# Mutating a Nanobody Against a Phage Tail Assembly Chaperone

Target, the phage tail assembly chaperone from Nitrosomonas: MFKIEQQKTVIWPVPVSIPRDGGRITRSTFDAEFELLPQNEFTAIYQQDGGNDEDLLRRVLVGWQGVADPDGDPFDYSEERRELLIGIPYVRTALVSAYLDCSFGKAAARKN

Starting nanobody, numbered sequentially from its first residue: QVQLVESGGGLVQAGGSLRLSCAVSGRTFSNYTMGWFRQAPGKEREFVAGIHWKVGLTYVADSAKGRFTISRDNAKNSVYLQMDSLKPEDTALYYCAALTSPSLNPKPSEGEYDYWGQGTQVTVSS

Every structure and every binding effect described here is a computational prediction, not a measurement.

## 1. K54S

The K54S mutant, made in CDR2 of the template (the best design so far), is predicted to weaken binding. In the template, Lys54 packs against the target's Leu100, forms a salt bridge with its Asp101, and uses its side chain to hydrogen-bond the backbone of its Gly105. The mutant has no placement the model trusts, so its new contacts cannot be read. A likely reason for the loss is size: serine is too short to cover the same surface. The template stays as it was.

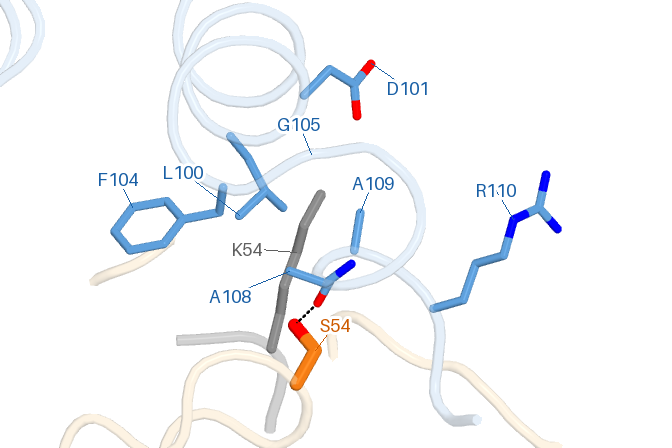
K54S beside the target's Leu100, Asp101 and Gly105, with the old side chain gray, the new one orange and target residues blue. Here and below, any dashes link polar atoms that lie close in one sampled model; the discussion ignores those that don't recur across predictions.

## 2. K54I/L57V/N105R

Together, K54I/L57V/N105R are computed to be highly unfavorable. Lys54 has the contacts just described. Leu57, also in CDR2, packs on the target's Phe42, Thr43 and Tyr46, while Asn105 in CDR3 packs on Asn52 and Asp53 and hydrogen-bonds the backbone of Asp53. The model cannot place the mutant reliably. All three positions touch the target, so the loss cannot be pinned on any one mutation. The template is kept.

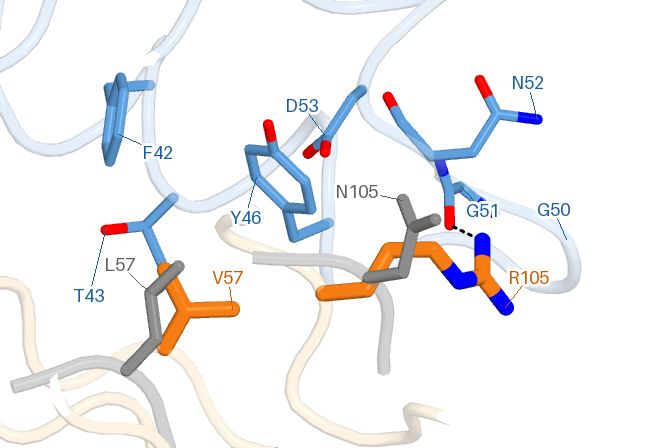
L57V and N105R near the target's Phe42, Tyr46, Asn52 and Asp53.

## 3. S101T

S101T, a CDR3 mutation, is expected neither to help nor to hurt noticeably. Ser101 has no lasting contact with the target, and Thr101 only grazes the target's Thr93. Elsewhere, Leu104 gains packing on Val96 and Asn105 gains packing on Tyr46, but Lys54 loses its packing on Leu100 and Asn105 its packing on Asp53. Asn105 also trades its side-chain hydrogen bond to Asp53 for one from its own backbone. These gains and losses may roughly cancel. The template does not change.

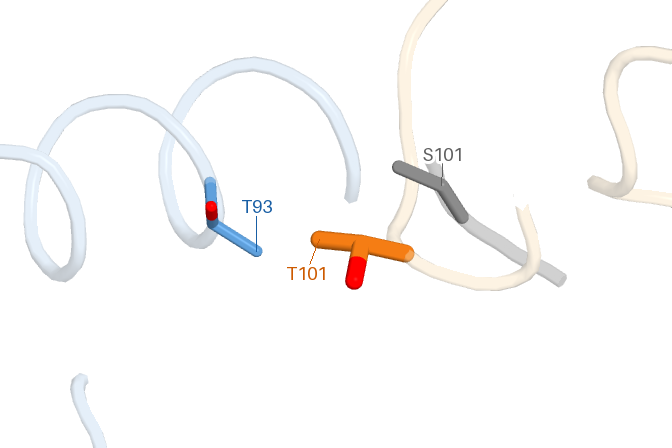
S101T and the target's Thr93.

## 4. H52F/L57I/P106L

The H52F/L57I/P106L mutant is strongly disfavored by the calculation. In the template, His52 in CDR2 makes no steady contact, Leu57 packs on the target's Phe42, Thr43 and Tyr46, and Pro106 in CDR3 lightly touches Tyr46 and Gly51. No dependable pose emerges for the mutant. Leu57 has the most to lose, but the three changes were not separated, so the cause stays open. The template carries on.

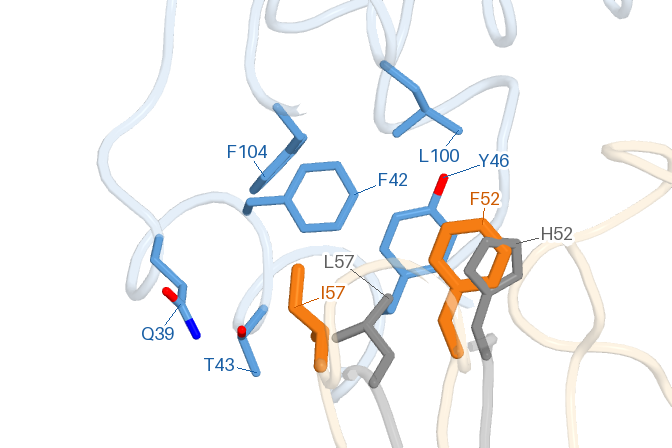
H52F and L57I near the target's Phe42, Thr43, Tyr46 and Phe104.

## 5. V55P

V55P is predicted to weaken binding severely. Val55, in CDR2, packs between the target's Phe42 and Phe104, a greasy, aromatic spot. The model finds no convincing placement for the proline version. Proline is nonpolar too, so lost greasiness is a poor explanation; its rigid ring, which restricts the backbone, is a more plausible one. The template is retained.

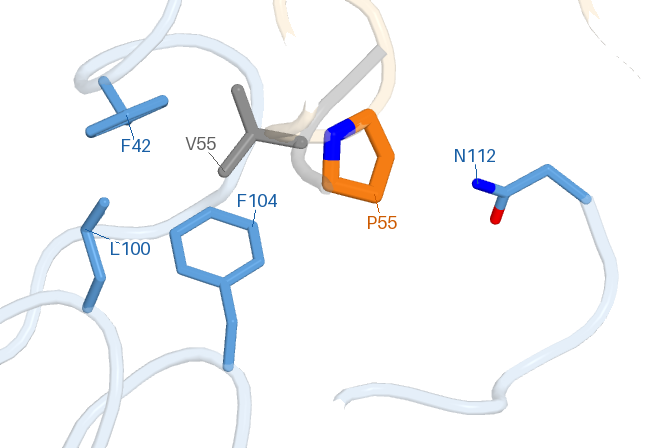
V55P, laid onto the earlier design's pose, beside the target's Phe42, Leu100 and Phe104.

## 6. L104V

By the score, the L104V mutant is far inferior to the template. Leu104 is a central CDR3 contact: its side chain packs on the target's Phe42, Tyr46 and Leu100, and its backbone hydrogen-bonds Asp53. With valine, the interface is no longer modelled with confidence. Valine is equally nonpolar but smaller, so it probably fills the space among those three residues less well. The template remains in place.

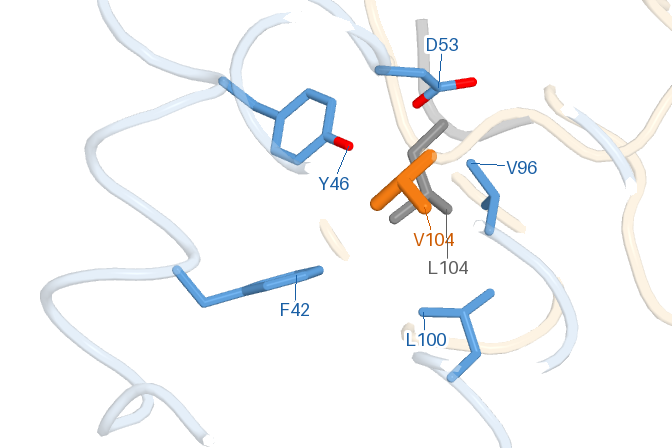
L104V with the target's Phe42, Tyr46, Asp53 and Leu100.

## 7. S103Y

S103Y is expected to hurt binding greatly. Ser103, in CDR3, makes a side-chain hydrogen bond to the target's Asp53. The mutant's pose is too uncertain to show what Tyr103 does instead. Tyrosine also carries a hydroxyl, so polarity alone does not account for the loss; its much greater bulk may not fit where serine sits. The next mutant again starts from the same template.

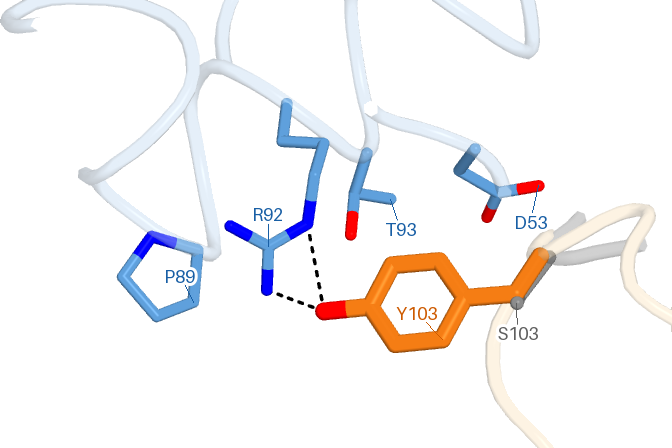
S103Y near the target's Asp53, Arg92 and Thr93.

## 8. P106R

P106R is predicted to strengthen binding. Pro106, in CDR3, makes only light contact with the target's Tyr46 and Gly51; Arg106 makes equally light contact with Tyr46, Gln47 and Gln48. Contacts this slight explain little by themselves. One possible contribution is charge, since this stretch of the target also includes the acidic Asp49 and Asp53, which could favor a positive side chain. The P106R mutant becomes the new template.

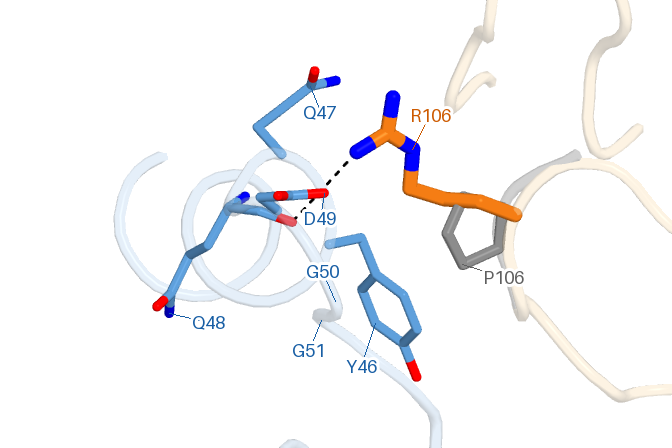
P106R near the target's Tyr46, Gln47, Gln48 and Asp49.

## 9. N31T/K54Y/R106P

The N31T/K54Y/R106P mutant, which returns position 106 to proline, is computed to be far more favorable than the template. Thr31 in CDR1 gives up Asn31's faint touches on the target's Ser97 and Leu100. Tyr54 replaces Lys54's salt bridge to Asp101 and hydrogen bond to the Gly105 backbone with packing on Arg110. Pro106 now packs on Tyr46.

The nanobody also shifts on the target. Thr58's backbone hydrogen-bonds Gln47, Tyr59 packs on Gln47, and Leu104 adds Val96, while Asn105 loses its contacts with Asn52 and Asp53. An aromatic residue at 54 may suit this surface, but the three mutations came together and none can claim the gain. This mutant is the new template.

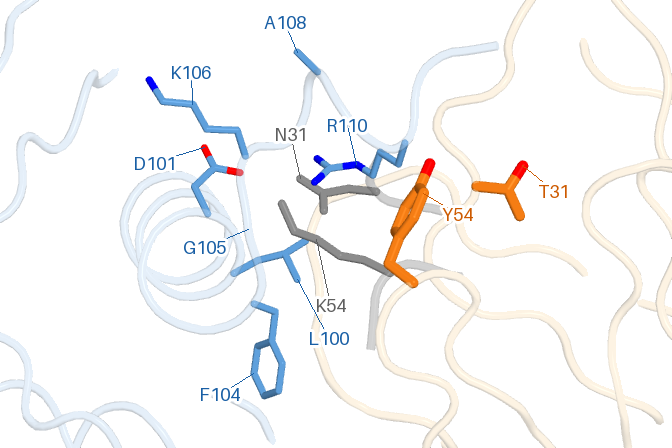
N31T and K54Y near the target's Leu100, Asp101, Gly105 and Arg110.

## 10. L57F/Y59H/K107R

L57F/Y59H/K107R is predicted to weaken binding by a wide margin. Leu57 packs on the target's Thr43 and Tyr46; Phe57 turns to Gln39, Phe42 and Phe104 instead. His59 loses Tyr59's packing on Gln47, and Arg107, in CDR3, loses Lys107's side-chain hydrogen bond to the Gly51 backbone. Leu104 gains Phe104, but the backbone hydrogen bonds from Thr58 to Gln47 and from Asn105 to Asp53 disappear. The new packing evidently does not make up for these losses, though no single mutation can be blamed. The template stands.

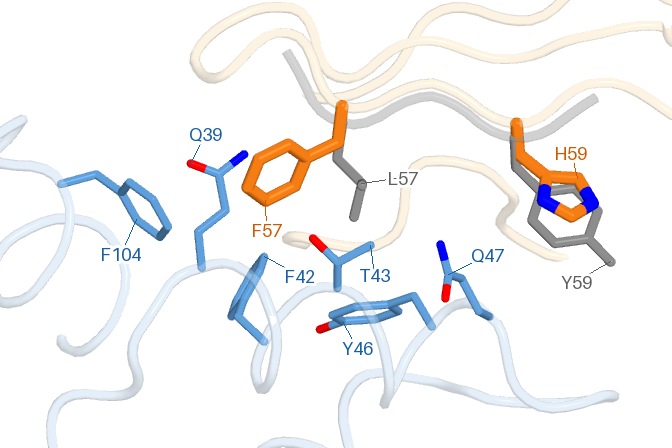
L57F and Y59H near the target's Phe42, Thr43, Tyr46 and Gln47.

## 11. P106E

The calculation strongly disfavors P106E. In the current template Pro106 packs on the target's Tyr46, and the glutamate mutant yields no reliable pose. Charge offers a reasonable explanation: glutamate brings a negative side chain to a stretch of the target that already holds Asp49 and Asp53. The template is unchanged.

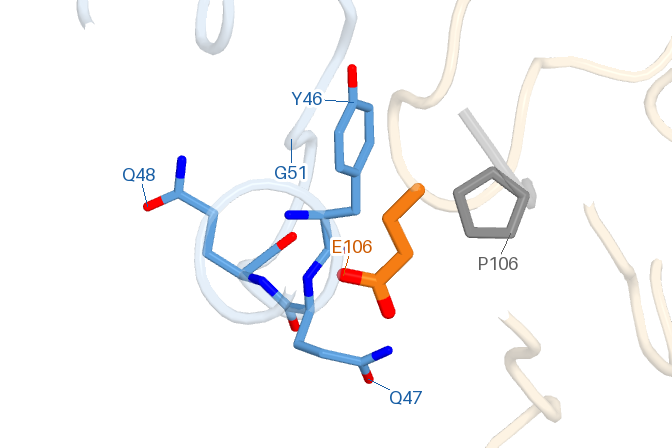
P106E, laid onto the earlier design's pose, near the target's Tyr46, Gln47 and Gly51.

## 12. Y32E/Y54E/V55Y

The Y32E/Y54E/V55Y mutant is expected to bind much less well than the template. Tyr32, in CDR1, packs on the target's Leu100; Tyr54 packs on Arg110; Val55 packs on Phe42 and Phe104. The model has no trustworthy arrangement for the replacements. Two aromatic side chains give way to charged ones while a compact residue becomes bulky, and the separate effects cannot be untangled. The template is carried forward.

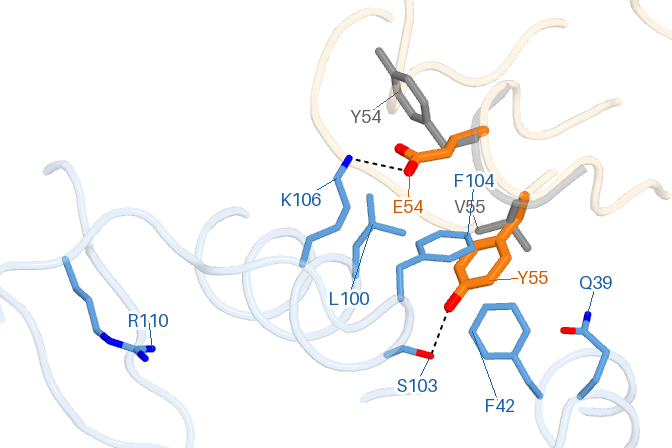
Y54E and V55Y near the target's Phe42, Leu100, Phe104 and Arg110.

## 13. N105Q

N105Q is far inferior by the score. Asn105 packs on the target's Tyr46, and its backbone hydrogen-bonds Asp53. Glutamine keeps the same amide group on a slightly longer chain, yet the model loses its confident pose. The extra length is the obvious suspect, suggesting a tight fit here. The template holds its place.

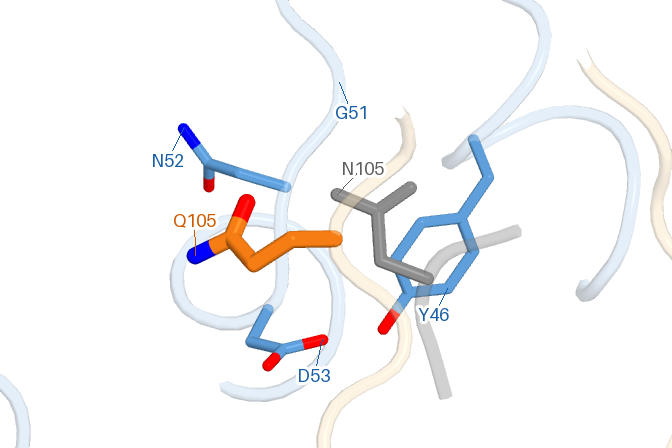
N105Q near the target's Tyr46, Asn52 and Asp53.

## 14. S103D

S103D is computed to be very unfavorable. Ser103 still makes its side-chain hydrogen bond to the target's Asp53, and no dependable pose is found once aspartate takes over. Aspartate is not much larger than serine, but it is negatively charged, so it probably repels the acidic Asp53. The template does not move.

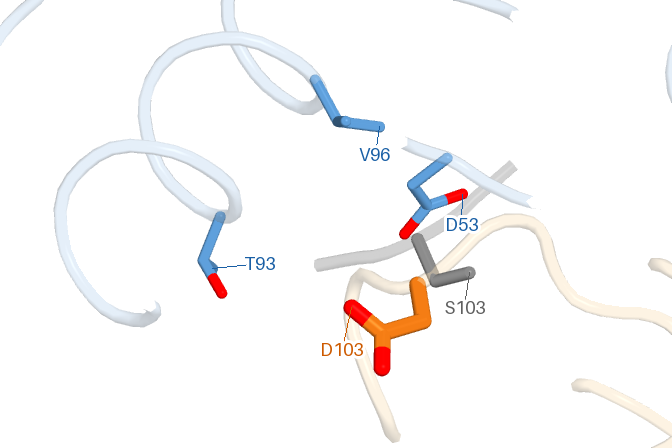
S103D near the target's Asp53, Thr93 and Val96.

## 15. S103L

S103L is predicted to weaken binding drastically. Leucine cannot form the side-chain hydrogen bond that Ser103 makes to the target's Asp53, and this is the likeliest reason for the loss, although the mutant's own contacts cannot be read with confidence. The template is again retained.

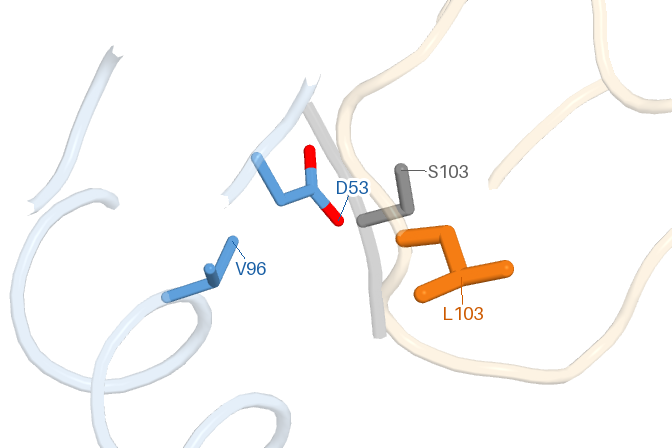
S103L with the target's Asp53 and Val96.

## 16. H52S

H52S is expected to help. Neither His52 nor Ser52 has a steady contact with the target, so any benefit must be indirect. Next door in CDR2, Tyr54 gains packing on the target's Leu100, while Lys107 loses its hydrogen bond to the Gly51 backbone. Perhaps the smaller serine gives Tyr54 more freedom to settle. The H52S mutant becomes the template.

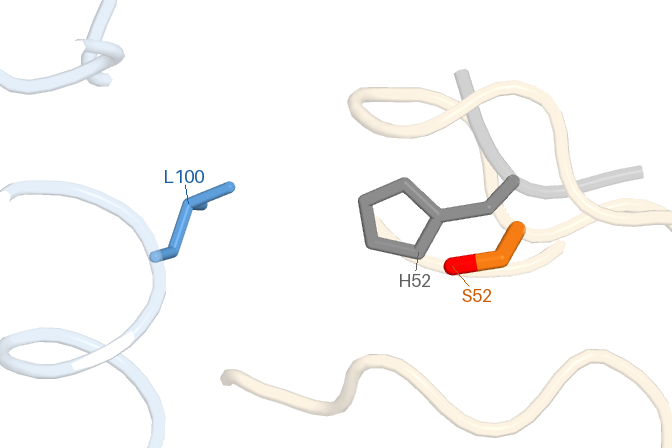
H52S and the target's Leu100.

## 17. S103I

S103I is heavily disfavored by the calculation. The hydrogen bond from Ser103 to the target's Asp53 is gone, leaving Ile103 with only slight contact to Asp53 and Thr93. The nanobody shifts: Tyr32 packs on Leu100, and Tyr54 packs on Phe42 and hydrogen-bonds Gln39 through its backbone, but Val55 loses Phe104 and Asn105 loses Tyr46. As isoleucine cannot hydrogen-bond through its side chain, Asp53 probably goes unsatisfied. The template survives intact.

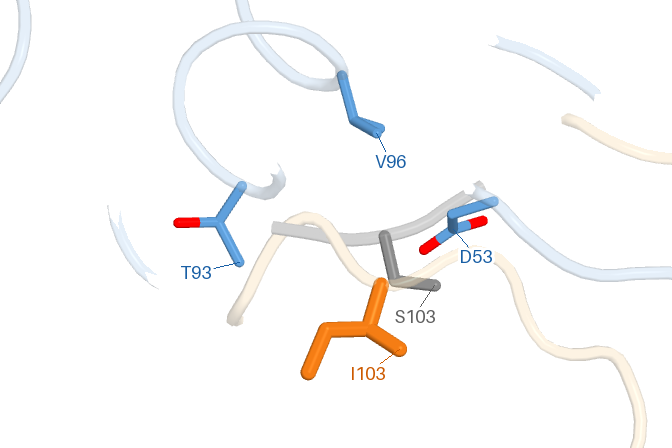
S103I near the target's Asp53, Thr93 and Val96.

## 18. R27K

R27K is predicted to leave binding about where it was. Arg27, in CDR1, just brushes the target's Asn112, and Lys27 has no steady contact at all. With so little contact at stake and the positive charge preserved, a neutral result is unsurprising. The template stays.

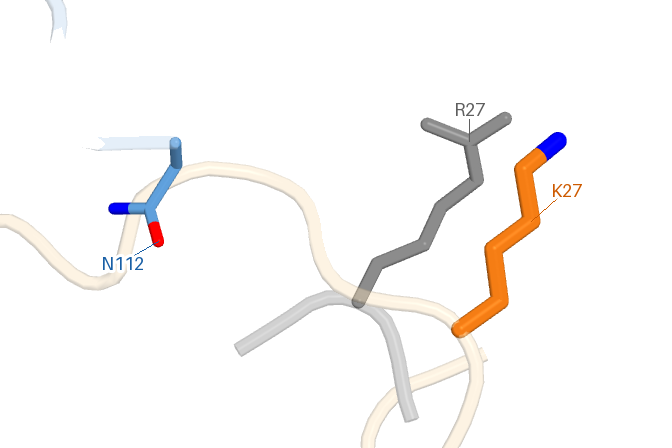
R27K and the target's Asn112.

## 19. L57K/L104I/N105V

L57K/L104I/N105V is computed to be markedly unfavorable. Leu57 packs on the target's Thr43 and Tyr46; Leu104 packs on Phe42, Tyr46, Val96 and Leu100; Asn105 packs on Tyr46; and the backbones of Leu104 and Asn105 both hydrogen-bond Asp53. The mutant has no believable pose. Placing a charged lysine among nonpolar contacts could be costly, but the three effects are not separated. The template is not replaced.

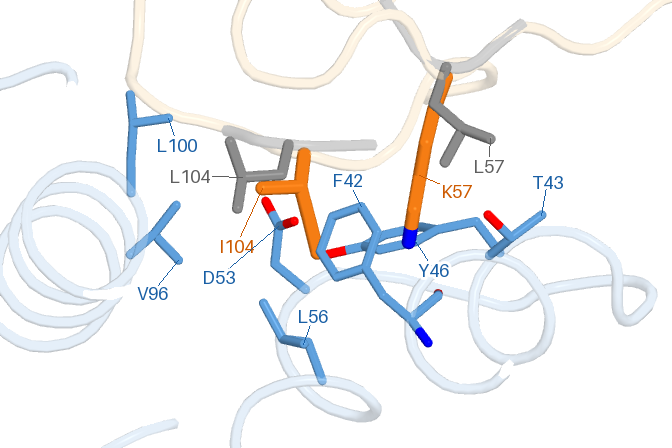
L57K and L104I, laid onto the earlier design's pose, near the target's Phe42, Tyr46, Val96 and Leu100.

## The final design

The overall best is the H52S mutant, which differs from the starting nanobody by N31T, H52S and K54Y and is predicted to bind far better than it.

Final nanobody: QVQLVESGGGLVQAGGSLRLSCAVSGRTFSTYTMGWFRQAPGKEREFVAGISWYVGLTYVADSAKGRFTISRDNAKNSVYLQMDSLKPEDTALYYCAALTSPSLNPKPSEGEYDYWGQGTQVTVSS

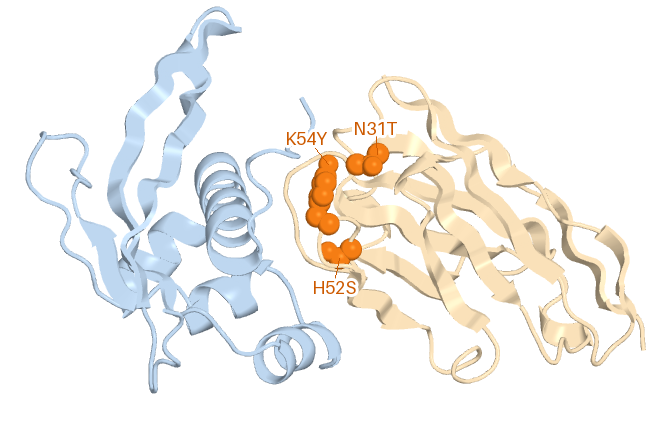
The whole final complex, with the target pale blue, the nanobody pale orange and the side chains that differ from the start shown as orange spheres.

## What this target wants from a binder

The predictions favor a nonpolar core facing the target's Phe42, Tyr46, Leu100 and Phe104. Leucine at 104 is the best supported part, since even valine alone is costly. Valine at 55 looks similar, with proline clearly disfavored. Leucine at 57 is probably right too, but its replacements were only ever tested alongside other mutations.

Next to Asp53, position 103 calls for serine: small, uncharged and able to hydrogen-bond. Tyrosine, aspartate, leucine and isoleucine each fail there alone. Asparagine at 105 also seems closely fitted, as glutamine is already too much.

Position 106 accepts proline, and arginine improves on it in the starting design, but glutamate is best avoided. At 54, serine is too little; tyrosine belongs to the best design, though its own share of the gain is unproven. Serine at 52 is favored despite touching nothing steadily. Positions 27 and 101 tolerate conservative changes, with little to gain.